The target was the fluoroacetyl-CoA-specific thioesterase-like domain-containing protein from Veillonellaceae.

Target sequence, possibly a single domain of the protein: MKEVCELDLNDFLSVGQNAITQHMVEPSDATNGYSNAFPGLLATPGLLHWMIDASIDAIDPYLPDDYASIGISVHFVHTAPTSVGMTVTVHAGIIAITDHDITLSIKAWDEQGEIGHGIHKRAVVSKKMLLAKADERTKLLLRRQTNKQVGGMQ

Starting minibinder, 72 residues: SRRRRRRFQYFILEVEKEDGKEYTAIVDRDGEFLFLQPVTDEEILEAFERLAERVRRNADSIDSDVIRLRLD

Predicted complex (target, then binder):
Amino acid sequence: MKEVCELDLNDFLSVGQNAITQHMVEPSDATNGYSNAFPGLLATPGLLHWMIDASIDAIDPYLPDDYASIGISVHFVHTAPTSVGMTVTVHAGIIAITDHDITLSIKAWDEQGEIGHGIHKRAVVSKKMLLAKADERTKLLLRRQTNKQVGGMQ
Amino acid sequence: SRRRRRRFQYFILEVEKEDGKEYTAIVDRDGEFLFLQPVTDEEILEAFERLAERVRRNADSIDSDVIRLRLD
């Protein structure tokens, strides 16, 4: 990720910078397209989605337009079930900025108390440079496939 | 340089009762509640209001985005 970011992040972001979002749990959040074993309860991927959204809200609005953050890692626990119709509040706060990486504390509550917490790391990248890197990886794969077809024992 | 310093936009308020139960609220820099765990216990509500007022008065000098109060 370092090769796709030319910013000094301390010019744009600060430790302690944070964001809050709130979401009513809807039936689509209970399954989130993965499992229907508990249709009345917020699915863990749905909670994670909201935690990542809050993390983005704490970072991306303050970056130059041609930059964005991209997820590197998540370590979190989902500690309580939340029923459809309840409201989830999510907090994400920057706790460290290291080179081009950002570490955030992520936390969530419903009306009954905490339902999850963790650590999320994101990298700030140039949109154009990351897309070019991804395209280069695709071109390398295609060259190998073409060479194998031409140079095969056929 | 002070414009680049860390600034907490939101503060997490945690109130713990004698029995070890914890309650949470979240306020902005003006002490306005963005989240308040529904409670009917007047002592907890008063504790949240005191912590919110502390934030309103002292947002720039508070060193943590978490503020805890333990009730006897």
């Amino acid at each position: 990720m370092k090769e796709v970011c030319e910013l000094d992040l301390n010019d744009f972001l600060s430790v302690g910078q944070n964001a809050i979002t709130q979401h009513m749990v809807e039936p689509s959040d209970a399954t989130n397209g993965y499992s229907n074993a508990f249709p009345g309860l917020l699915a863990t991927p749905g909670l994670l989605h909201w935690m990542i959204d809050a993390s983005i809200d704490a970072i991306d609005p303050y970056l130059p337009d041609d930059y964005a953050s991209i997820g590197i890692s998540v370590h979190f626990v989902h500690t309580a079930p939340t029923s459809v119709g309840m409201t989830v509040t999510v907090h994400a706060g920057i706790i460290a900025i290291t080179d081009h990486d950002i570490t955030l504390s992520i936390k969530a509550w419903d009306e009954q108390g905490e339902i999850g917490h963790g650590i999320h790391k994101r990298a700030v990248v140039s949109k154009k440079m990351l897309l070019a890197k991804a395209d280069e990886r695709t071109k390398l794969l295609l060259r190998r496939q073409t060479n194998k077809q031409v140079g095969g024992m056929q | 340089s002070r414009r680049r310093r860390r600034r907490f936009q939101y503060f997490i308020l945690e109130v713990e009762k004698e029995d070890g139960k914890e309650y949470t609220a979240i306020v902005d820099r003006d002490g306005e509640f963005l989240f308040l765990q529904p409670v009917t216990d007047e002592e907890i509500l008063e504790a949240f209001e005191r912590l919110a007022e502390r934030v309103r008065r002292n947002a720039d000098s508070i060193d943590s985005d978490v503020i805890r109060l333990r009730l006897d």

All structures here, and the binding outcomes drawn from them, were computed rather than measured.

Variant 1 made three binder loop edits: R7->E, Y10->I and D65->K. Y10 had lain against target N18, A19 and I20, with a backbone hydrogen bond to N18. R7 had only brushed target V15, G16 and Q17, and D65 target N18 and H91. Under these edits, predicted binding was far worse. No reliable pose emerged, so the lost aromatic ring could not be separated from the two charge reversals.

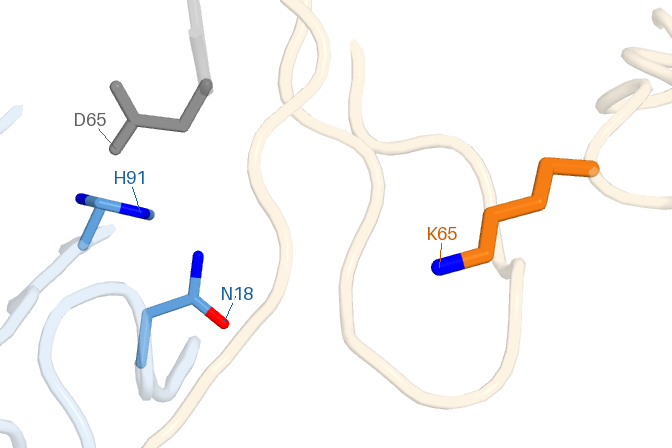
D65->K laid onto the parent pose near target N18 and H91, with the old side chain gray, the new one orange and target residues blue. The close-ups each come from a single predicted structure, whose polar contacts are dashed; the text counts only contacts that most of the models share.

Variant 2 combined L34->V, F35->P and R57->A. In the binder's third strand, the L34 backbone had hydrogen-bonded to target Q22, and F35 had rested on target T89 and W109. Helical R57 had no lasting target contact. The edits seemed to hurt predicted binding, and the binder could not be placed with confidence. Proline lacks both an aromatic ring and a backbone NH, so it may have disturbed packing and strand pairing.

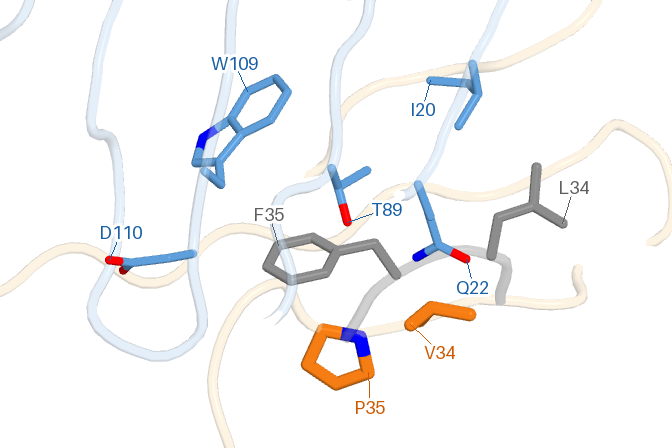
F35->P and L34->V on the parent pose, with target I20, Q22, T89, W109 and D110.

Variant 3, F35->Y, added a hydroxyl to the ring lying on target T89 and W109. Modeling suggested that the binder roughly retained its affinity. Y35 kept that packing and hydrogen-bonded to the backbone of target D110, which perhaps only repaid the cost of stripping water from the hydroxyl.

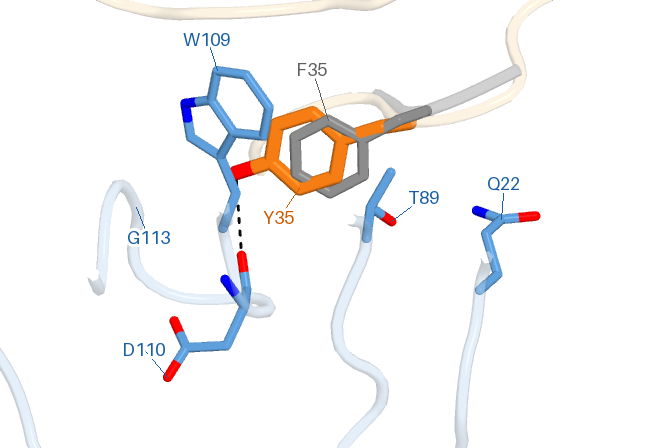
F35->Y with target Q22, T89, W109, D110 and G113.

Variant 4 tested L34->V alone, where the binder backbone bonded to target Q22. Against the parent sequence, it likely won on predicted binding, and it became the new parent. The same bond remained, so contacts did not explain the gain. Beta-branched valine favors strand geometry and may have steadied this segment.

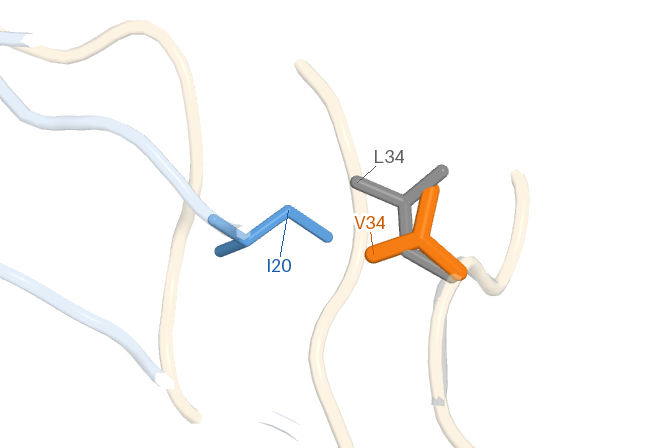
L34->V beside target I20.

Variant 5 applied F35->Y next to V34, again changing the ring on target T89 and W109. It yielded a binder predicted to grip less firmly than the parent sequence. Y35 made the same contacts as before, including the bond to target D110, leaving the loss unexplained. The hydroxyl's effect may have depended on the neighboring residue.

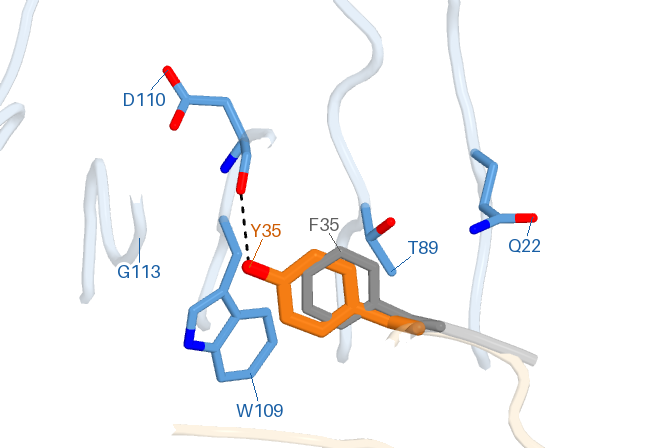
F35->Y among target Q22, T89, W109, D110 and G113.

Variant 6 carried R4->N, Y10->R and Q37->E. Y10 had covered target N18 through I20, whereas R4 had merely grazed target S14, and Q37 target E111 through G113. Introducing these loop edits sharply lowered predicted affinity and left no dependable pose. Charged arginine plausibly suited the nonpolar target A19 and I20 poorly, though the other edits could have contributed.

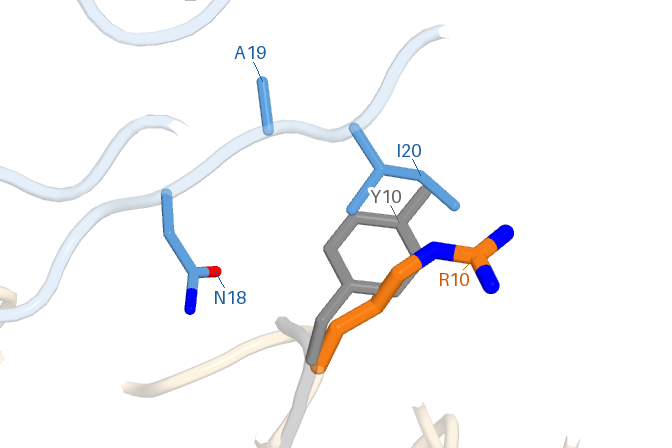
Y10->R on the parent pose, with target N18, A19 and I20.

Variant 7 made Q9->K at a loop residue whose backbone bonded to target N18. Under this edit, predicted binding was essentially unaffected. K9 kept that bond and added one to target Y62, apparently worth little, as is common when a flexible side chain competes with water. The edit was not kept.

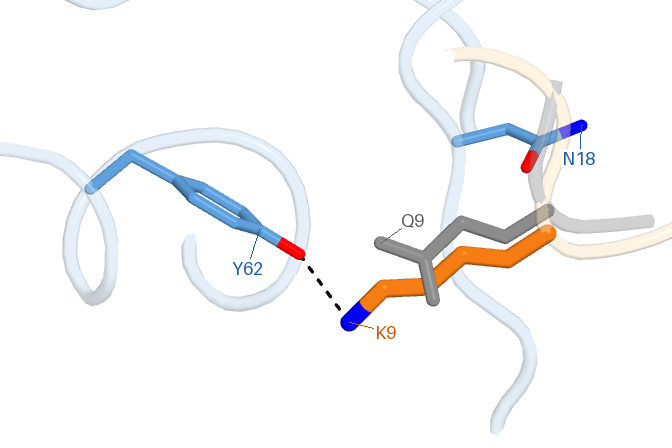
Q9->K with target N18 and Y62.

Variant 8 joined F8->I, Q9->K and D65->P. F8 had leaned on target G16, Q9 had bonded to target N18, and D65 had skimmed target N18 and H91. The combination seemed to help predicted binding, and all three edits entered the parent sequence. I8 and K9 preserved the old contacts, while P65 also settled against target G16. Elsewhere, binder R7 bonded to the target F12 backbone and lay along Q17, binder E14 formed a salt bridge with target K107, and binder Y10 lost its packing against target N18. Isoleucine and rigid proline may have fitted snugly over the glycine, but no single edit could be credited.

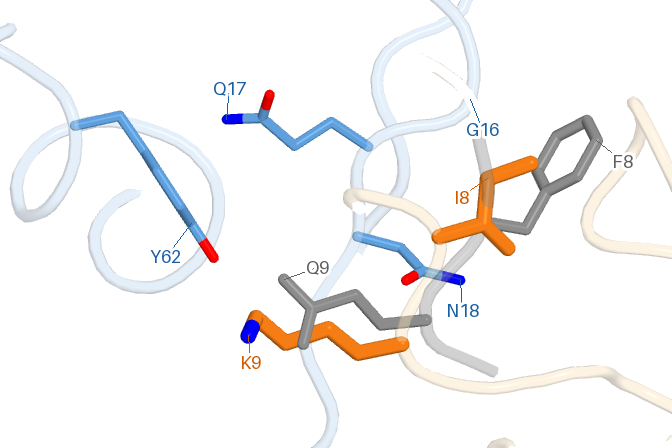
F8->I and Q9->K with target G16, Q17, N18 and Y62.

Variant 9 comprised R7->K, I12->M and V34->L. R7 had contacted target F12 and Q17, I12 in the first strand had sat on target H91 and W109, and V34 had bonded to target Q22. Against the parent sequence, it likely lost on predicted binding. Most contacts survived, although K7 kept only its hydrogen bond to target F12 and its packing on Q17, and binder Q37 gained packing against target G113. Undoing the earlier valine edit was a plausible contributor.

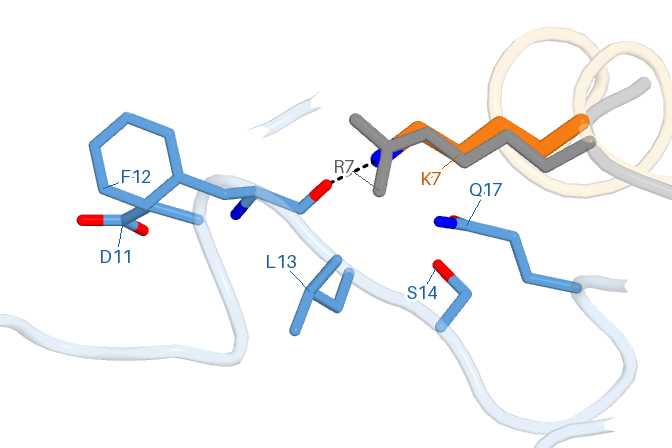
R7->K with target D11, F12, L13, S14 and Q17.

Variant 10 made only Y10->N, replacing the loop residue that covered target A19 and I20 and bonded through its backbone to target N18. This yielded a binder expected to grip far less firmly, with no trustworthy pose. Asparagine offers the same backbone groups, so the loss pointed to the side chain: a small polar amide probably could not replace the ring's broad packing surface.

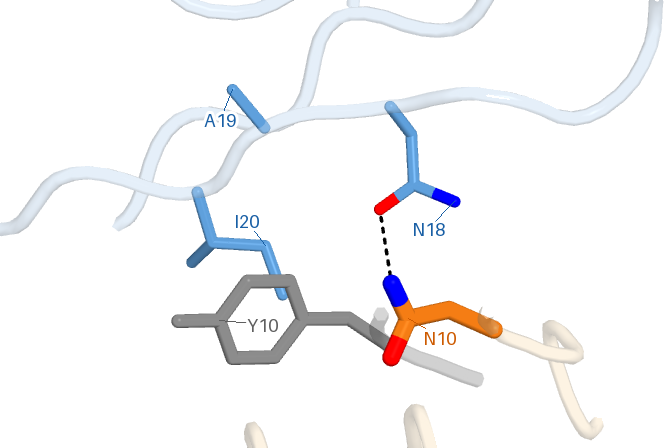
Y10->N with target N18, A19 and I20.

Variant 11 combined I8->R, Y10->R and P38->K. These loop residues had rested on target G16, on A19 and I20, and on E111, respectively. Introducing the edits greatly lowered modeled affinity, and no convincing placement was found. Losing Y10 could have sufficed, although three new positive charges at packed positions may have added a desolvation cost.

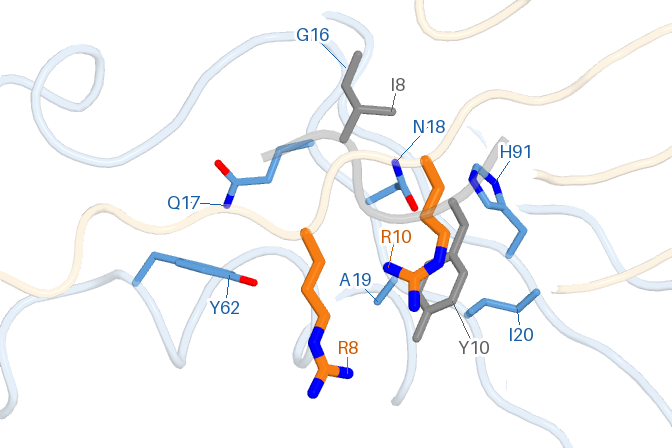
Y10->R and I8->R with target G16 through I20, Y62 and H91.

Variant 12, I44->V, shortened a binder helix residue with no persistent target contact. Under this edit, computed binding was about the same. V44 also stayed clear of the target, and the fold presumably tolerated the slightly smaller side chain.

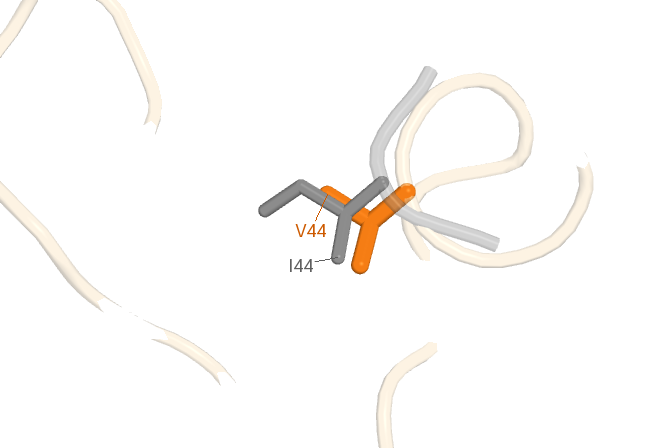
I44->V, with no target residue near enough to draw.

Variant 13 made R7->L, where arginine had bonded to the target F12 backbone and touched F12 and Q17. The edit seemed not to matter for predicted binding. L7 gave up target F12 and nestled against Q17 and Y62, so nonpolar contact may have offset the lost bond. The parent sequence kept R7.

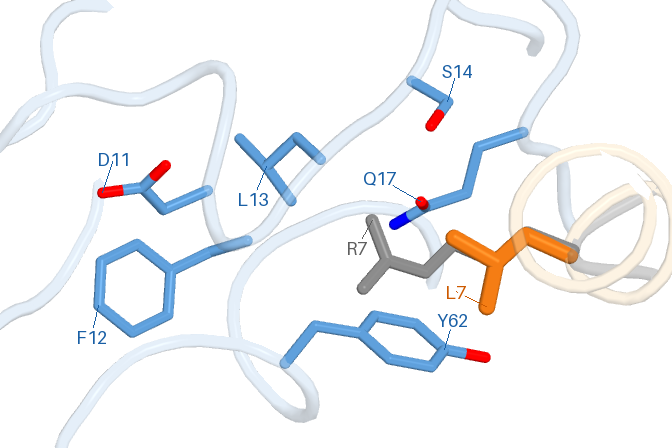
R7->L with target D11 through S14, Q17 and Y62.

Variant 14 made P38->A in the loop after the third strand, where proline had pressed against target E111. Modeling suggested that the binder gained affinity, and the edit was carried forward. A38 formed a backbone-to-backbone hydrogen bond with target E111, while binder Q37 bonded to the target Q112 backbone and packed against Q112 and G113. Removing proline frees a backbone NH and relaxes the chain, which probably let the two loops pair more closely.

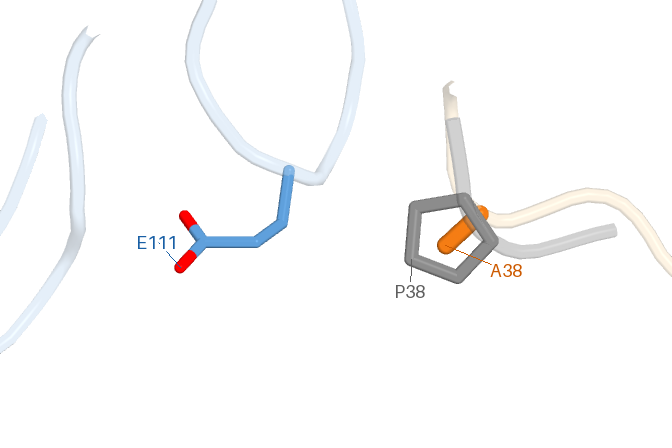
P38->A beside target E111.

Variant 15 carried R4->I, V34->N and F35->T. R4 had scarcely reached target S14, V34 had bonded to target Q22, and F35 had spanned target T89, W109 and D110. Against the parent sequence, it likely lost on predicted binding by a wide margin, and its pose was uncertain. Threonine may have been too small to replace the ring, and asparagine favors strands less than valine does.

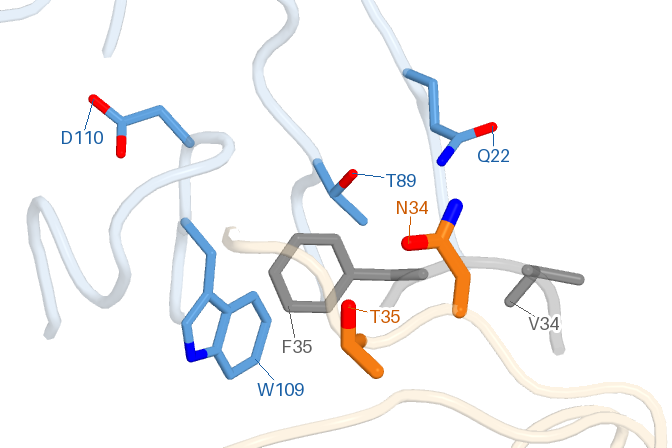
F35->T and V34->N on the parent pose, with target Q22, T89, W109 and D110.

Variant 16 combined I8->F, K9->L and E43->R. I8 had touched target G16, K9 had bonded to target N18 and Y62, and helical E43 had no regular target partner. The edits yielded a binder predicted to hold the target less firmly. F8 still met target G16, L9 kept the backbone bond to N18 but lost the bond to Y62, and binder Y10 regained packing against target N18. The loop may have slipped back toward its earlier arrangement, though no edit was isolated.

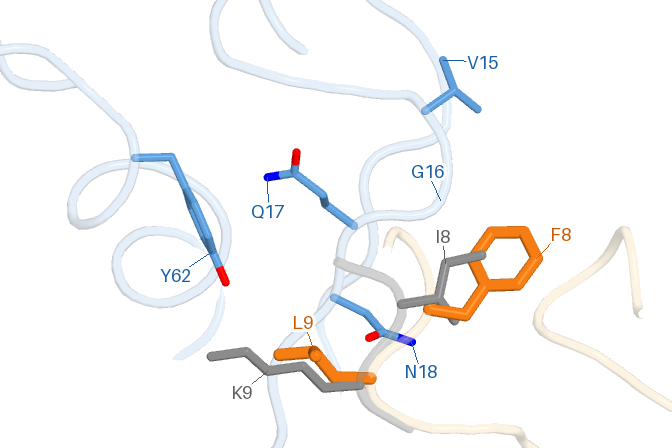
I8->F and K9->L with target V15 through N18 and Y62.

Variant 17 made I67->L at a fourth-strand position without sustained target contact. Introducing it kept predicted affinity about level. L67 likewise did not engage the target, and the similar hydrophobic side chain probably left the fold intact.

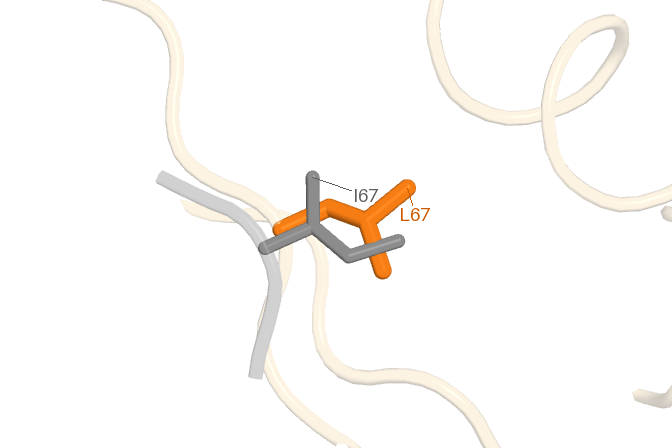
I67->L, with no target residue within drawing range.

Variant 18 brought together I8->L, I26->Q and P65->Y. I8 and P65 had both met target G16, while I26, in the second strand, had packed against target I20 and W109. Under these edits, predicted binding was far worse, with no reliable pose to inspect. A polar amide in that hydrophobic patch was one possible cause, and crowding by tyrosine near the glycine was another.

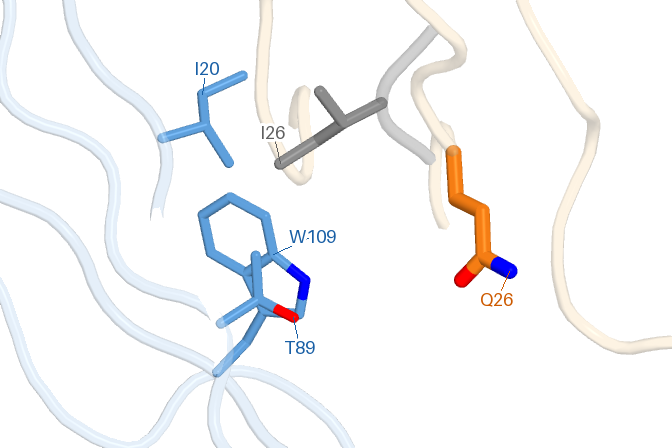
I26->Q with target I20, T89 and W109.

Variant 19, A47->G, removed a methyl group from a binder helix position with no stable target contact. It seemed to make little difference to predicted binding. G47 stayed off the interface, but the salt bridge from binder E14 to target K107 disappeared, suggesting that this pair contributed little.

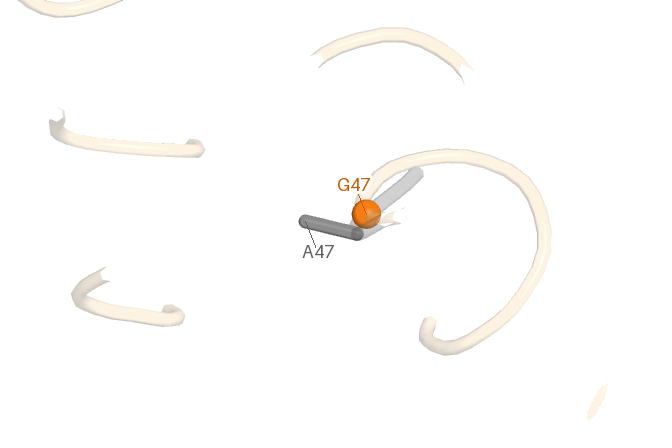
A47->G, with no target residue close enough to show.

The best design was variant 14, carrying F8->I, Q9->K, L34->V, P38->A and D65->P. Its interface was modeled with confidence, and it was predicted to bind far better than the start.

Final sequence: SRRRRRRIKYFILEVEKEDGKEYTAIVDRDGEFVFLQAVTDEEILEAFERLAERVRRNADSIDSPVIRLRLD

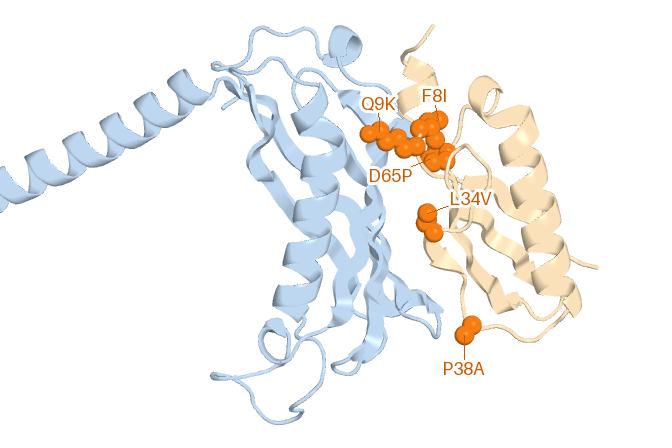
The whole final complex, with the target pale blue, the binder pale orange and side chains that differ from the start as orange spheres.

Overall, the predictions favored a binder that combined hydrophobic packing on the target's strands with backbone hydrogen bonds to target N18, Q22 and E111. The clearest side-chain preference was tyrosine at binder position 10, over target A19 and I20, since every variant that replaced it fared far worse. Binder I12, T24, I26 and F35 surrounded target W109, with T24 supplying a hydrogen bond. Nonpolar side chains appeared to suit positions 26 and 35, although that evidence came mostly from combined edits.

Single edits favored valine over leucine at binder position 34 and alanine over proline at 38. Binder I8, K9 and P65 were favored as a group near target G16 and N18. Position 7 accepted arginine or leucine, and small changes at 44, 47 and 67 were neutral. The predictions argued against removing the ring at 10 and, less directly, against glutamine at 26 or proline or threonine at 35. An extra side-chain hydrogen bond, from K9 or Y35 alone, brought no predicted gain.